The target is a CsbD family protein from Rhodospirillales: MAPSAYAASSGTWDQVEGNWNQFAGKVKQRWGKLTDDDVTVINGKRQELVGKIQERYGVAKKEAEKQVDEWEKTQAVR

The starting antibody Fv, with its heavy chain (HC) and light chain (LC) each numbered sequentially: VH: EVQLQESGPSLVKPSQTLSLTCSVTGDSITSGYWNWIRKFPGNKLEYMGYIFKDGKAYYNPSLESRISITRDTSKNQYYLQLNSVTTEDTATYFCAREKRLGAFEYWGQGTTLTVSS VL: QAVVTQESALTTSPGETVTLTCRSSTGAVADGGDPNWVQEKPDHLFTGLIGGFFSRVPGVPARFSGSLIGDKAALTITGAQTEDEAIYFCALYYDYHAVFGGGTKLTVL

Here is the predicted structure of the unmutated complex.
């Protein structure tokens, strides 16, 4: 099943989580410092992705959340 | 202030193993990324691999069969081993740290290694 | 095996704005978001300029900025200075390791 363009509504992450096998590759492409083990730990959970971005990039939670919000919008555009 | 300094032999014979040390002061190697990067004659850079703060090492796939990166946290040092060297491994070898903002913040001054008979 | 391509050389003048680019053989850099930029001055003096999310390394002059232009990563020097004469490398991350470009020699005349 192709990833849905609808994933950003009301802070919802449900489509990314439900289709993690399809989104995991895009996450690794967007955040190239994430490892295969990181992607496994994330397992479609938004808070885990935010935490791994903080860990791998050495940025504050607010910056990591901003990055995920922006990426989520690009996934929702179709 | 964070400082990195490479040390090791300046000459290695073909088929031998290159072993280099990066000595780190001003920060702990248990935080951030600790990289090995080499610069070939002709100004080409090659990212070789890293050891992350958790002690796991990851390598450029082109080197994966020959490379090992390890550390000794009690000495605040990390190491490069490159097996079965050829003259194509002649380069200047740098250690470099990534931590804040995912940037290559601090580099050593480099150590030149020649692979020759 | 990704190939990262940069201009081999560029010439600018003090006070001018110059933009260096970085292209990936695997597709648009906008889809993979971690361009890093480093500067090499003589005697193998490497300095990080731009890290993740186009962030400027603390202490790097504000005239240096990272961005995306079309499918490429870009380093812009707004108001180049003579001390900016150097070789500039970009690095793009693929599968948790970096691939460096061939470097751009910037001459400031």
């Amino acid at each position: 099943m192709a990833p849905s363009a609808y994933a950003a509504s009301s802070g919802t992450w449900d489509q990314v989580e439900g289709n993690w096998n399809q989104f995991a590759g895009k996450v690794k492409q967007r955040w190239g410092k994430l490892t295969d083990d990181d992607v496994t730990v994330i397992n479609g959970k938004r808070q885990e992705l935010v935490g791994k971005i903080q860990e791998r990039y050495g940025v504050a939670k607010k910056e990591a959340e901003k990055q995920v919000d922006e990426w989520e919008k690009t996934q929702a555009v179709r | 202030e964070v400082q990195l300094q490479e040390s090791g032999p300046s000459l290695v014979k073909p088929s031998q193993t290159l072993s280099l040390t990066c000595s780190v002061t001003g920060d702990s190697i248990t935080s951030g990324y600790w990289n090995w990067i080499r610069k070939f004659p002709g100004n080409k850079l090659e990212y070789m691999g890293y050891i992350f703060k958790d002690g796991k090492a990851y390598y450029n796939p082109s080197l994966e069969s020959r490379i090992s990166i390890t550390r000794d946290t009690s000495k605040n040092q990390y190491y490069l081993q490159l097996n079965s060297v050829t003259t194509e491994d002649t380069a200047t070898y740098f250690c470099a740290r990534e931590k804040r903002l995912g940037a290559f913040e601090y580099w050593g001054q480099g150590t030149t290694l020649t692979v020759s008979s | 095996q990704a190939v990262v391509t940069q201009e081999s050389a560029l010439t600018t003048s003090p006070g001018e704005t110059v933009t260096l680019t970085c292209r990936s053989s695997t597709g648009a850099v906008a889809d993979g978001g971690d361009p890093n930029w480093v500067q090499e001055k003589p005697d193998h003096l490497f300095t990080g300029l731009i890290g993740g999310f186009f962030s400027r390394v603390p202490g790097v002059p504000a005239r240096f900025s990272g961005s995306l232009i079309g499918d490429k990563a870009a380093l812009t020097i707004t108001g180049a200075q003579t001390e900016d004469e150097a070789i500039y490398f970009c690095a793009l991350y693929y599968d948790y390791h970096a691939v460096f470009g061939g470097g751009t020699k910037l001459t400031v005349l």

All structures and effects described here are computed, not measured, and real binding may differ.

## Design 1: HC R100I

Put simply, HC R100I is predicted to make this binder stick less tightly. The arginine in CDR-H3 only grazes target Y57 and G58, yet with isoleucine the complex cannot be modelled reliably. Such faint contacts don't explain the loss. The starting sequence remains the template, the best design so far and the base for the next swap.

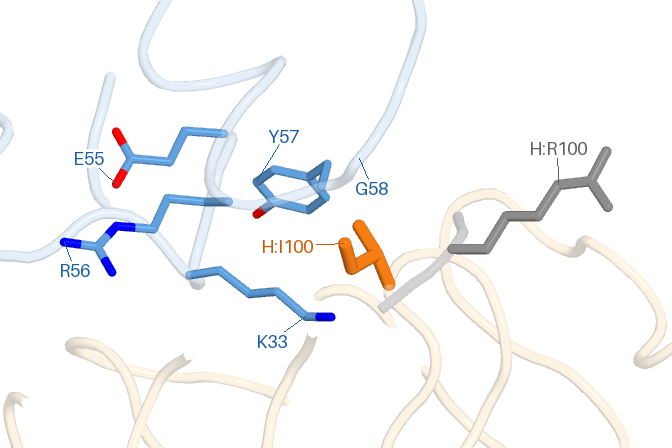
HC R100I near target Y57 and G58, with the old side chain in gray, the new one in orange and target residues in blue. The close-ups each come from a single predicted structure, whose polar contacts are dashed; the text goes by what most predictions agree on, which may be fewer bonds.

## Design 2: HC Y33L

Variant HC Y33L behaves as a badly compromised binder in the prediction. In CDR-H1, the tyrosine rests against target K33 and R56 and hydrogen-bonds to the R56 backbone. Leucine yields no dependable structure, perhaps because a purely oily side chain offers these polar neighbours no hydrogen bond.

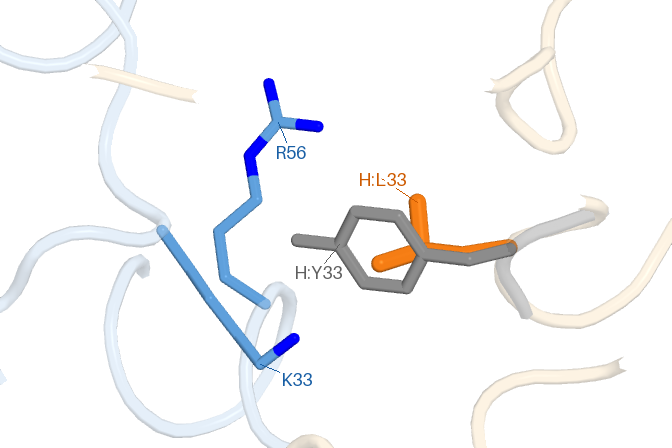
HC Y33L, overlaid on the template's pose, with target K33 and R56.

## Design 3: HC unchanged, LC D31L

After LC D31L, the predicted affinity is lower. This CDR-L1 aspartate brushes target Q29 and R30, while the leucine variant has no clear placement. A negative charge may suit the nearby arginine better than a hydrocarbon does, though no salt bridge is seen.

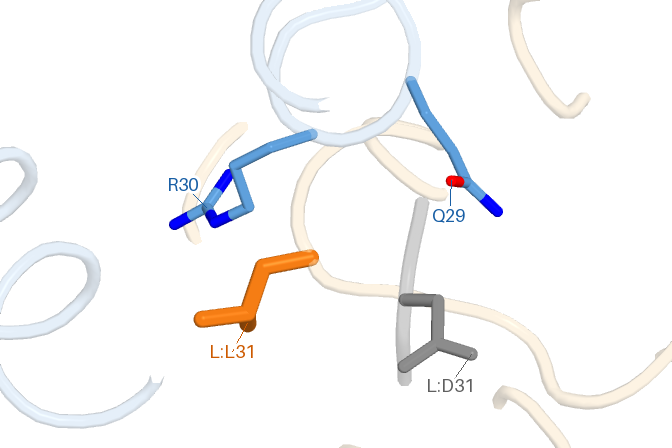
LC D31L, overlaid on the template's pose, with target Q29 and R30.

## Design 4: HC Y50F

Computationally, the binder carrying HC Y50F binds less well than the template. The swap removes just a hydroxyl from a CDR-H2 residue that hardly reaches target T35. The resulting pose is uncertain, and the contacts leave the drop unexplained.

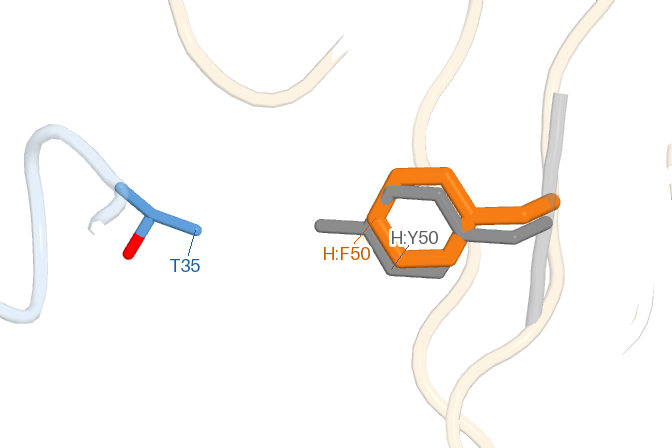
HC Y50F beside target T35.

## Design 5: LC F53Y

Introducing LC F53Y sharply lowers the predicted affinity. This CDR-L2 phenylalanine nestles among target W31, I53, Y57, V59 and Q67, a largely hydrophobic patch. The tyrosine variant gives no trustworthy pose. Its hydroxyl may crowd the patch, or be shielded from water without finding a partner.

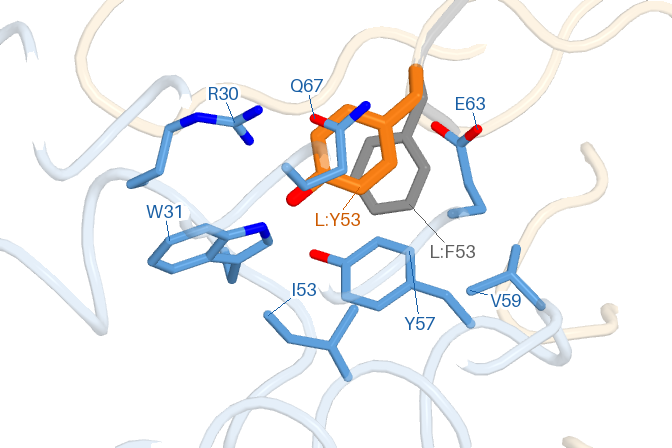
LC F53Y, overlaid on the template's pose, among target W31, I53, Y57, V59 and Q67.

## Design 6: LC G33E

LC G33E is expected to make the binder stick far less tightly. The CDR-L1 glycine lightly touches target R30, so glutamate might seem a natural partner, but no convincing complex emerges. The loop may depend on glycine's small size or backbone freedom.

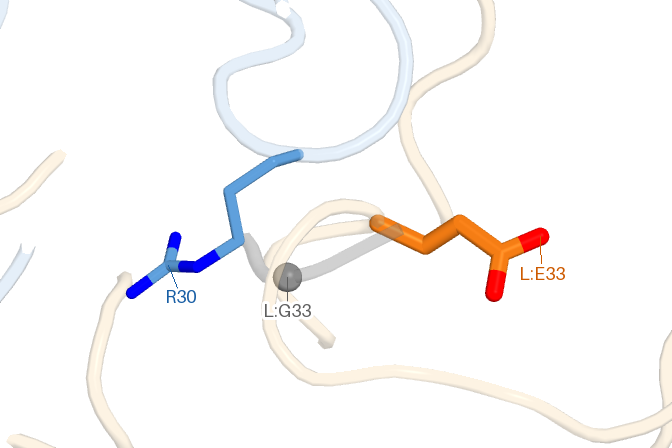
LC G33E beside target R30.

## Design 7: LC G33A

Variant LC G33A is modelled as a weaker binder, though the loss is smaller than with glutamate. Its position on the target is again unclear. That even a methyl group is costly beside target R30 suggests a tight space or a backbone shape that favors glycine.

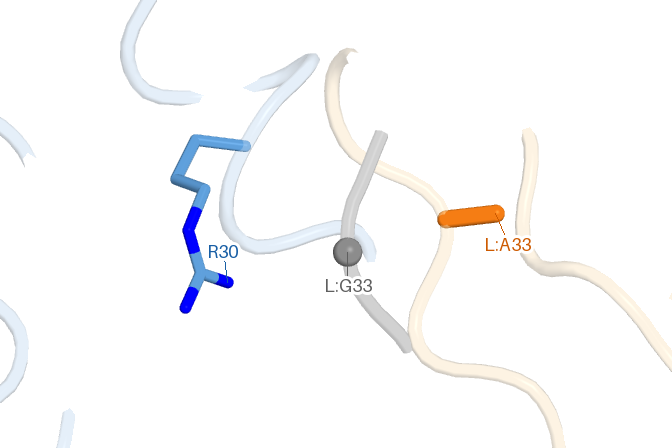
LC G33A beside target R30.

## Design 8: LC A98Y

After LC A98Y, the predicted affinity is higher. Alanine in CDR-L3 makes no lasting contact, whereas tyrosine reaches target K33 and hydrogen-bonds to it. That plausibly drives the gain, although other contacts shift too: HC L101 now meets target V59 and LC F53 meets target R30, while HC Y58 leaves target T35 and LC D34 loses some of its hold. This design becomes the template.

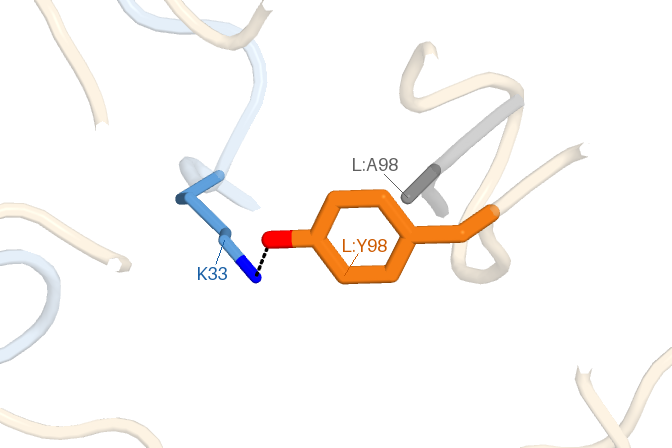
LC A98Y beside target K33.

## Design 9: HC Y33W

Computationally, the binder carrying HC Y33W binds much less well than the template. Tryptophan keeps an aromatic surface, but no reliable pose replaces the tyrosine's contacts with target K33 and R56. The double ring may be too bulky here.

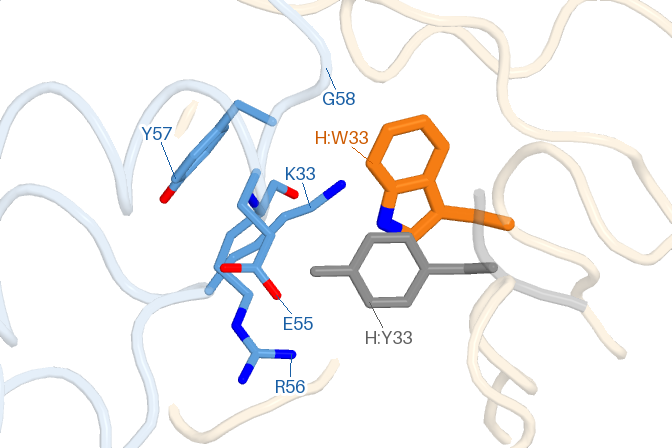
HC Y33W near target K33, R56 and Y57.

## Design 10: HC R100Y, HC L101G, LC Y93V

Introducing HC R100Y, HC L101G and LC Y93V together raises the predicted affinity. HC Y100 skims target Y57 and G58, as the arginine did. HC G101 gives up leucine's contact with target V59 but keeps the backbone hydrogen bond to target Y57. In CDR-L3, LC V93 still sits against target G32 and K33.

Elsewhere, LC D34 gains a salt bridge with target R30 and packs against target Y57 again, and HC D54 no longer lies close to the like-charged target E55. The smaller side chains may let the loops settle better, but no single swap can take the credit. All three enter the template.

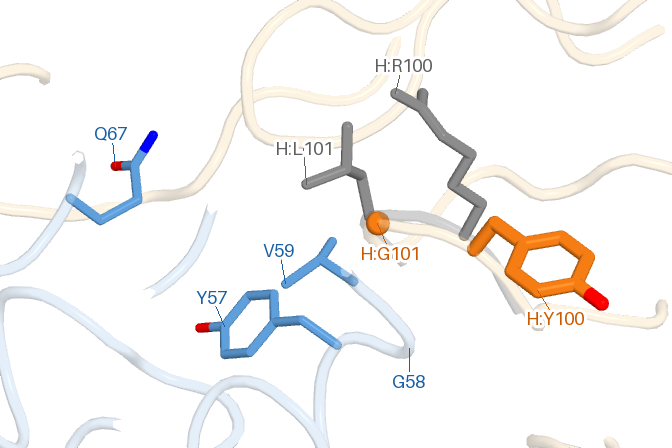
HC L101G and HC R100Y near target Y57, G58 and V59.

## Design 11: HC G101S

Put simply, HC G101S makes the modelled binder stick far less tightly. The backbone bond to target Y57 survives, but LC D34 loses its salt bridge to target R30 and its packing against Y57, and HC D54 is back near target E55. Since leucine was accommodated earlier, size alone is an unlikely cause. Glycine may instead permit the loop arrangement this template relies on.

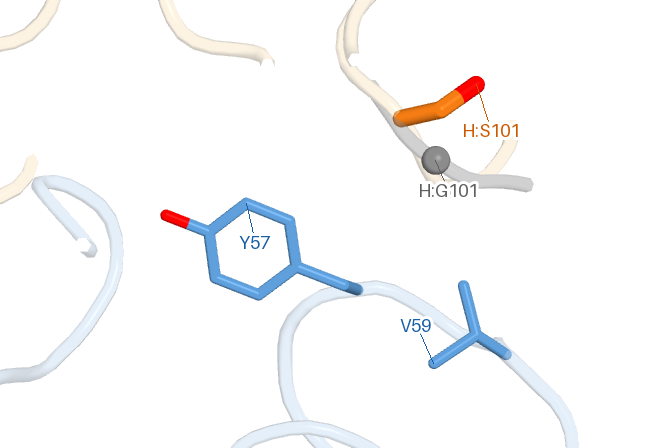
HC G101S near target Y57 and V59.

## Design 12: HC Y33E, LC F53Y, LC Y96F

The variant with HC Y33E, LC F53Y and LC Y96F behaves as a severely compromised binder in the prediction. Its pose is unresolved, leaving three footholds in doubt: HC 33 at target K33 and R56, LC 53 in the hydrophobic patch, and LC 96 in CDR-L3 at target G32, K33 and T35. LC F53Y was already damaging alone and could account for the result, so little can be said about the other two.

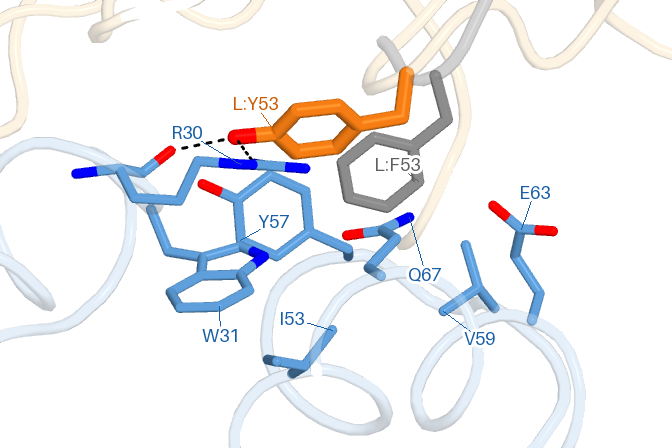
LC F53Y among target W31, I53, Y57, V59 and Q67.

## Design 13: HC Y33D, HC G101S, LC G33H

After HC Y33D, HC G101S and LC G33H, the predicted affinity is much lower. The short aspartate only grazes target R56, giving up the tyrosine's packing and hydrogen bond. Serine keeps the backbone bond to target Y57, and histidine makes no consistent contact. Two hydrogen bonds appear elsewhere, but the LC D34 salt bridge to target R30 disappears, as it does with HC G101S alone. The blame cannot be divided cleanly.

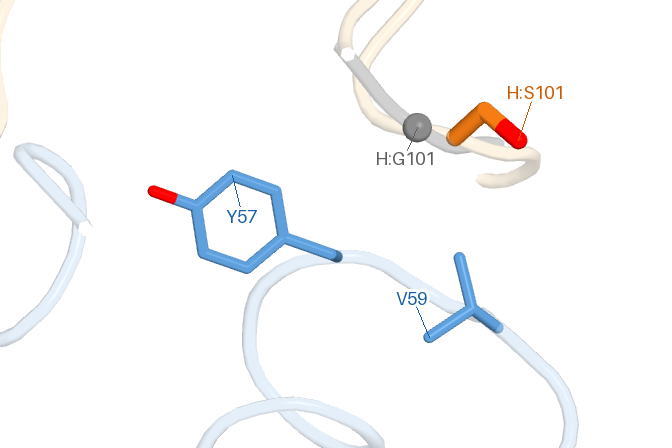
HC G101S near target Y57 and V59.

## Design 14: HC F52S

Computationally, the binder carrying HC F52S binds far less well than the template. The CDR-H2 phenylalanine lies against target R56, and serine loses that contact. HC Y33 trades its packing on target K33 and its bond to the R56 backbone for other hydrogen bonds to target E55 and R56, while LC D34 loses its salt bridge. The ring probably both covers the arginine and steadies its neighbours.

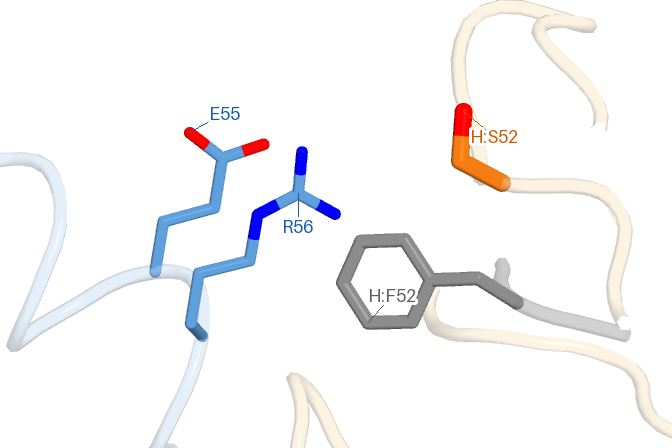
HC F52S near target E55 and R56.

## Design 15: HC F52D

Introducing HC F52D lowers the predicted affinity, though less than serine does. Despite its opposite charge, aspartate forms no stable contact with target R56, and HC Y33 again loses its original contacts. A broad ring seems to suit this arginine better than a short polar group.

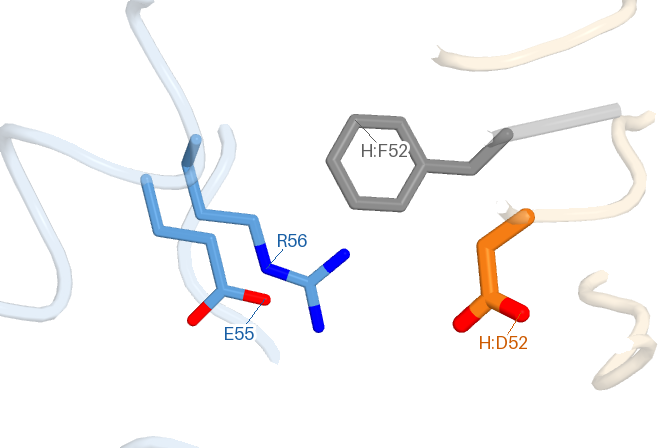
HC F52D near target E55 and R56.

## Design 16: HC Y33Q

HC Y33Q is predicted to make the binder stick much more tightly. Glutamine gives up the tyrosine's packing and its bond to the target R56 backbone, and hydrogen-bonds to target K33 instead. HC G101 adds a backbone bond to target G58, and HC K53 comes to rest against target E55.

A slim, neutral amide may satisfy the lysine while letting the heavy-chain loops fit more snugly, a combination that leucine and tryptophan cannot offer. This design becomes the template.

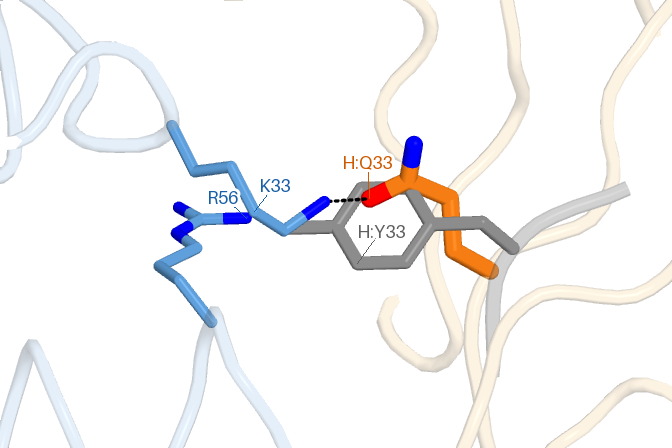
HC Y33Q near target K33 and R56.

## Design 17: LC D34W, LC F53V, LC Y96N

The variant with LC D34W, LC F53V and LC Y96N is modelled as a far weaker binder. Tryptophan lies against target Y57, V59 and Q67, but forfeits aspartate's salt bridge to target R30 and hydrogen bond to Y57. Valine loses hold of the hydrophobic patch. Asparagine keeps the backbone bond to target G32 but not the packing on target T35, and LC Y98 also lets go of target K33. The tryptophan apparently cannot offset these losses, though the swaps cannot be judged separately.

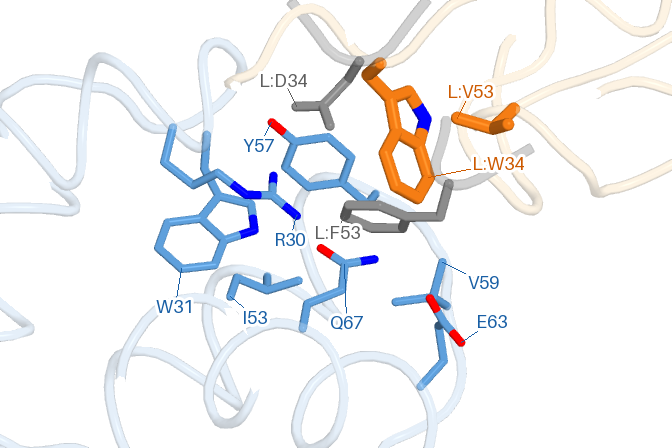
LC D34W and LC F53V near target R30, W31, Y57, V59 and Q67.

## What this target wants

The best design overall is Design 16, which carries HC Y33Q, R100Y and L101G with LC Y93V and A98Y: VH: EVQLQESGPSLVKPSQTLSLTCSVTGDSITSGQWNWIRKFPGNKLEYMGYIFKDGKAYYNPSLESRISITRDTSKNQYYLQLNSVTTEDTATYFCAREKYGGAFEYWGQGTTLTVSS VL: QAVVTQESALTTSPGETVTLTCRSSTGAVADGGDPNWVQEKPDHLFTGLIGGFFSRVPGVPARFSGSLIGDKAALTITGAQTEDEAIYFCALVYDYHYVFGGGTKLTVL

Its interface is modelled with confidence, and it is predicted to bind far better than the starting antibody.

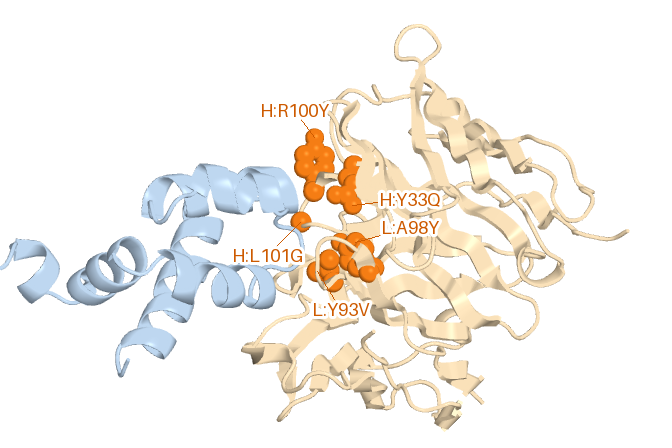
The final complex, with the target in pale blue, the binder in pale orange and side chains that differ from the start as orange spheres.

The predictions favor surrounding target K33 with polar partners: hydrogen bonds from HC Q33 and LC Y98, and a salt bridge from HC E98. They also favor two phenylalanines, LC F53 in the patch around target W31, I53, Y57 and V59, and HC F52 against target E55 and R56.

Backbone bonds matter in the model too, running from HC G101 and G102 to the target Y57–G58 stretch and from LC Y96 to target G32. LC Y96 and HC Y58 cover target T35. Complementary charges complete the interface, pairing LC D34 with target R30, LC D95 with target K28, and HC K56 with target D37.

The predictions argue against leucine or tryptophan at HC 33, short polar residues at HC 52, a hydroxyl on LC F53, serine at HC 101 and replacing the glycine at LC 33. Even lightly touching residues such as HC Y50 and LC D31 deserve care, and a charge placed near its opposite is no guarantee of a salt bridge.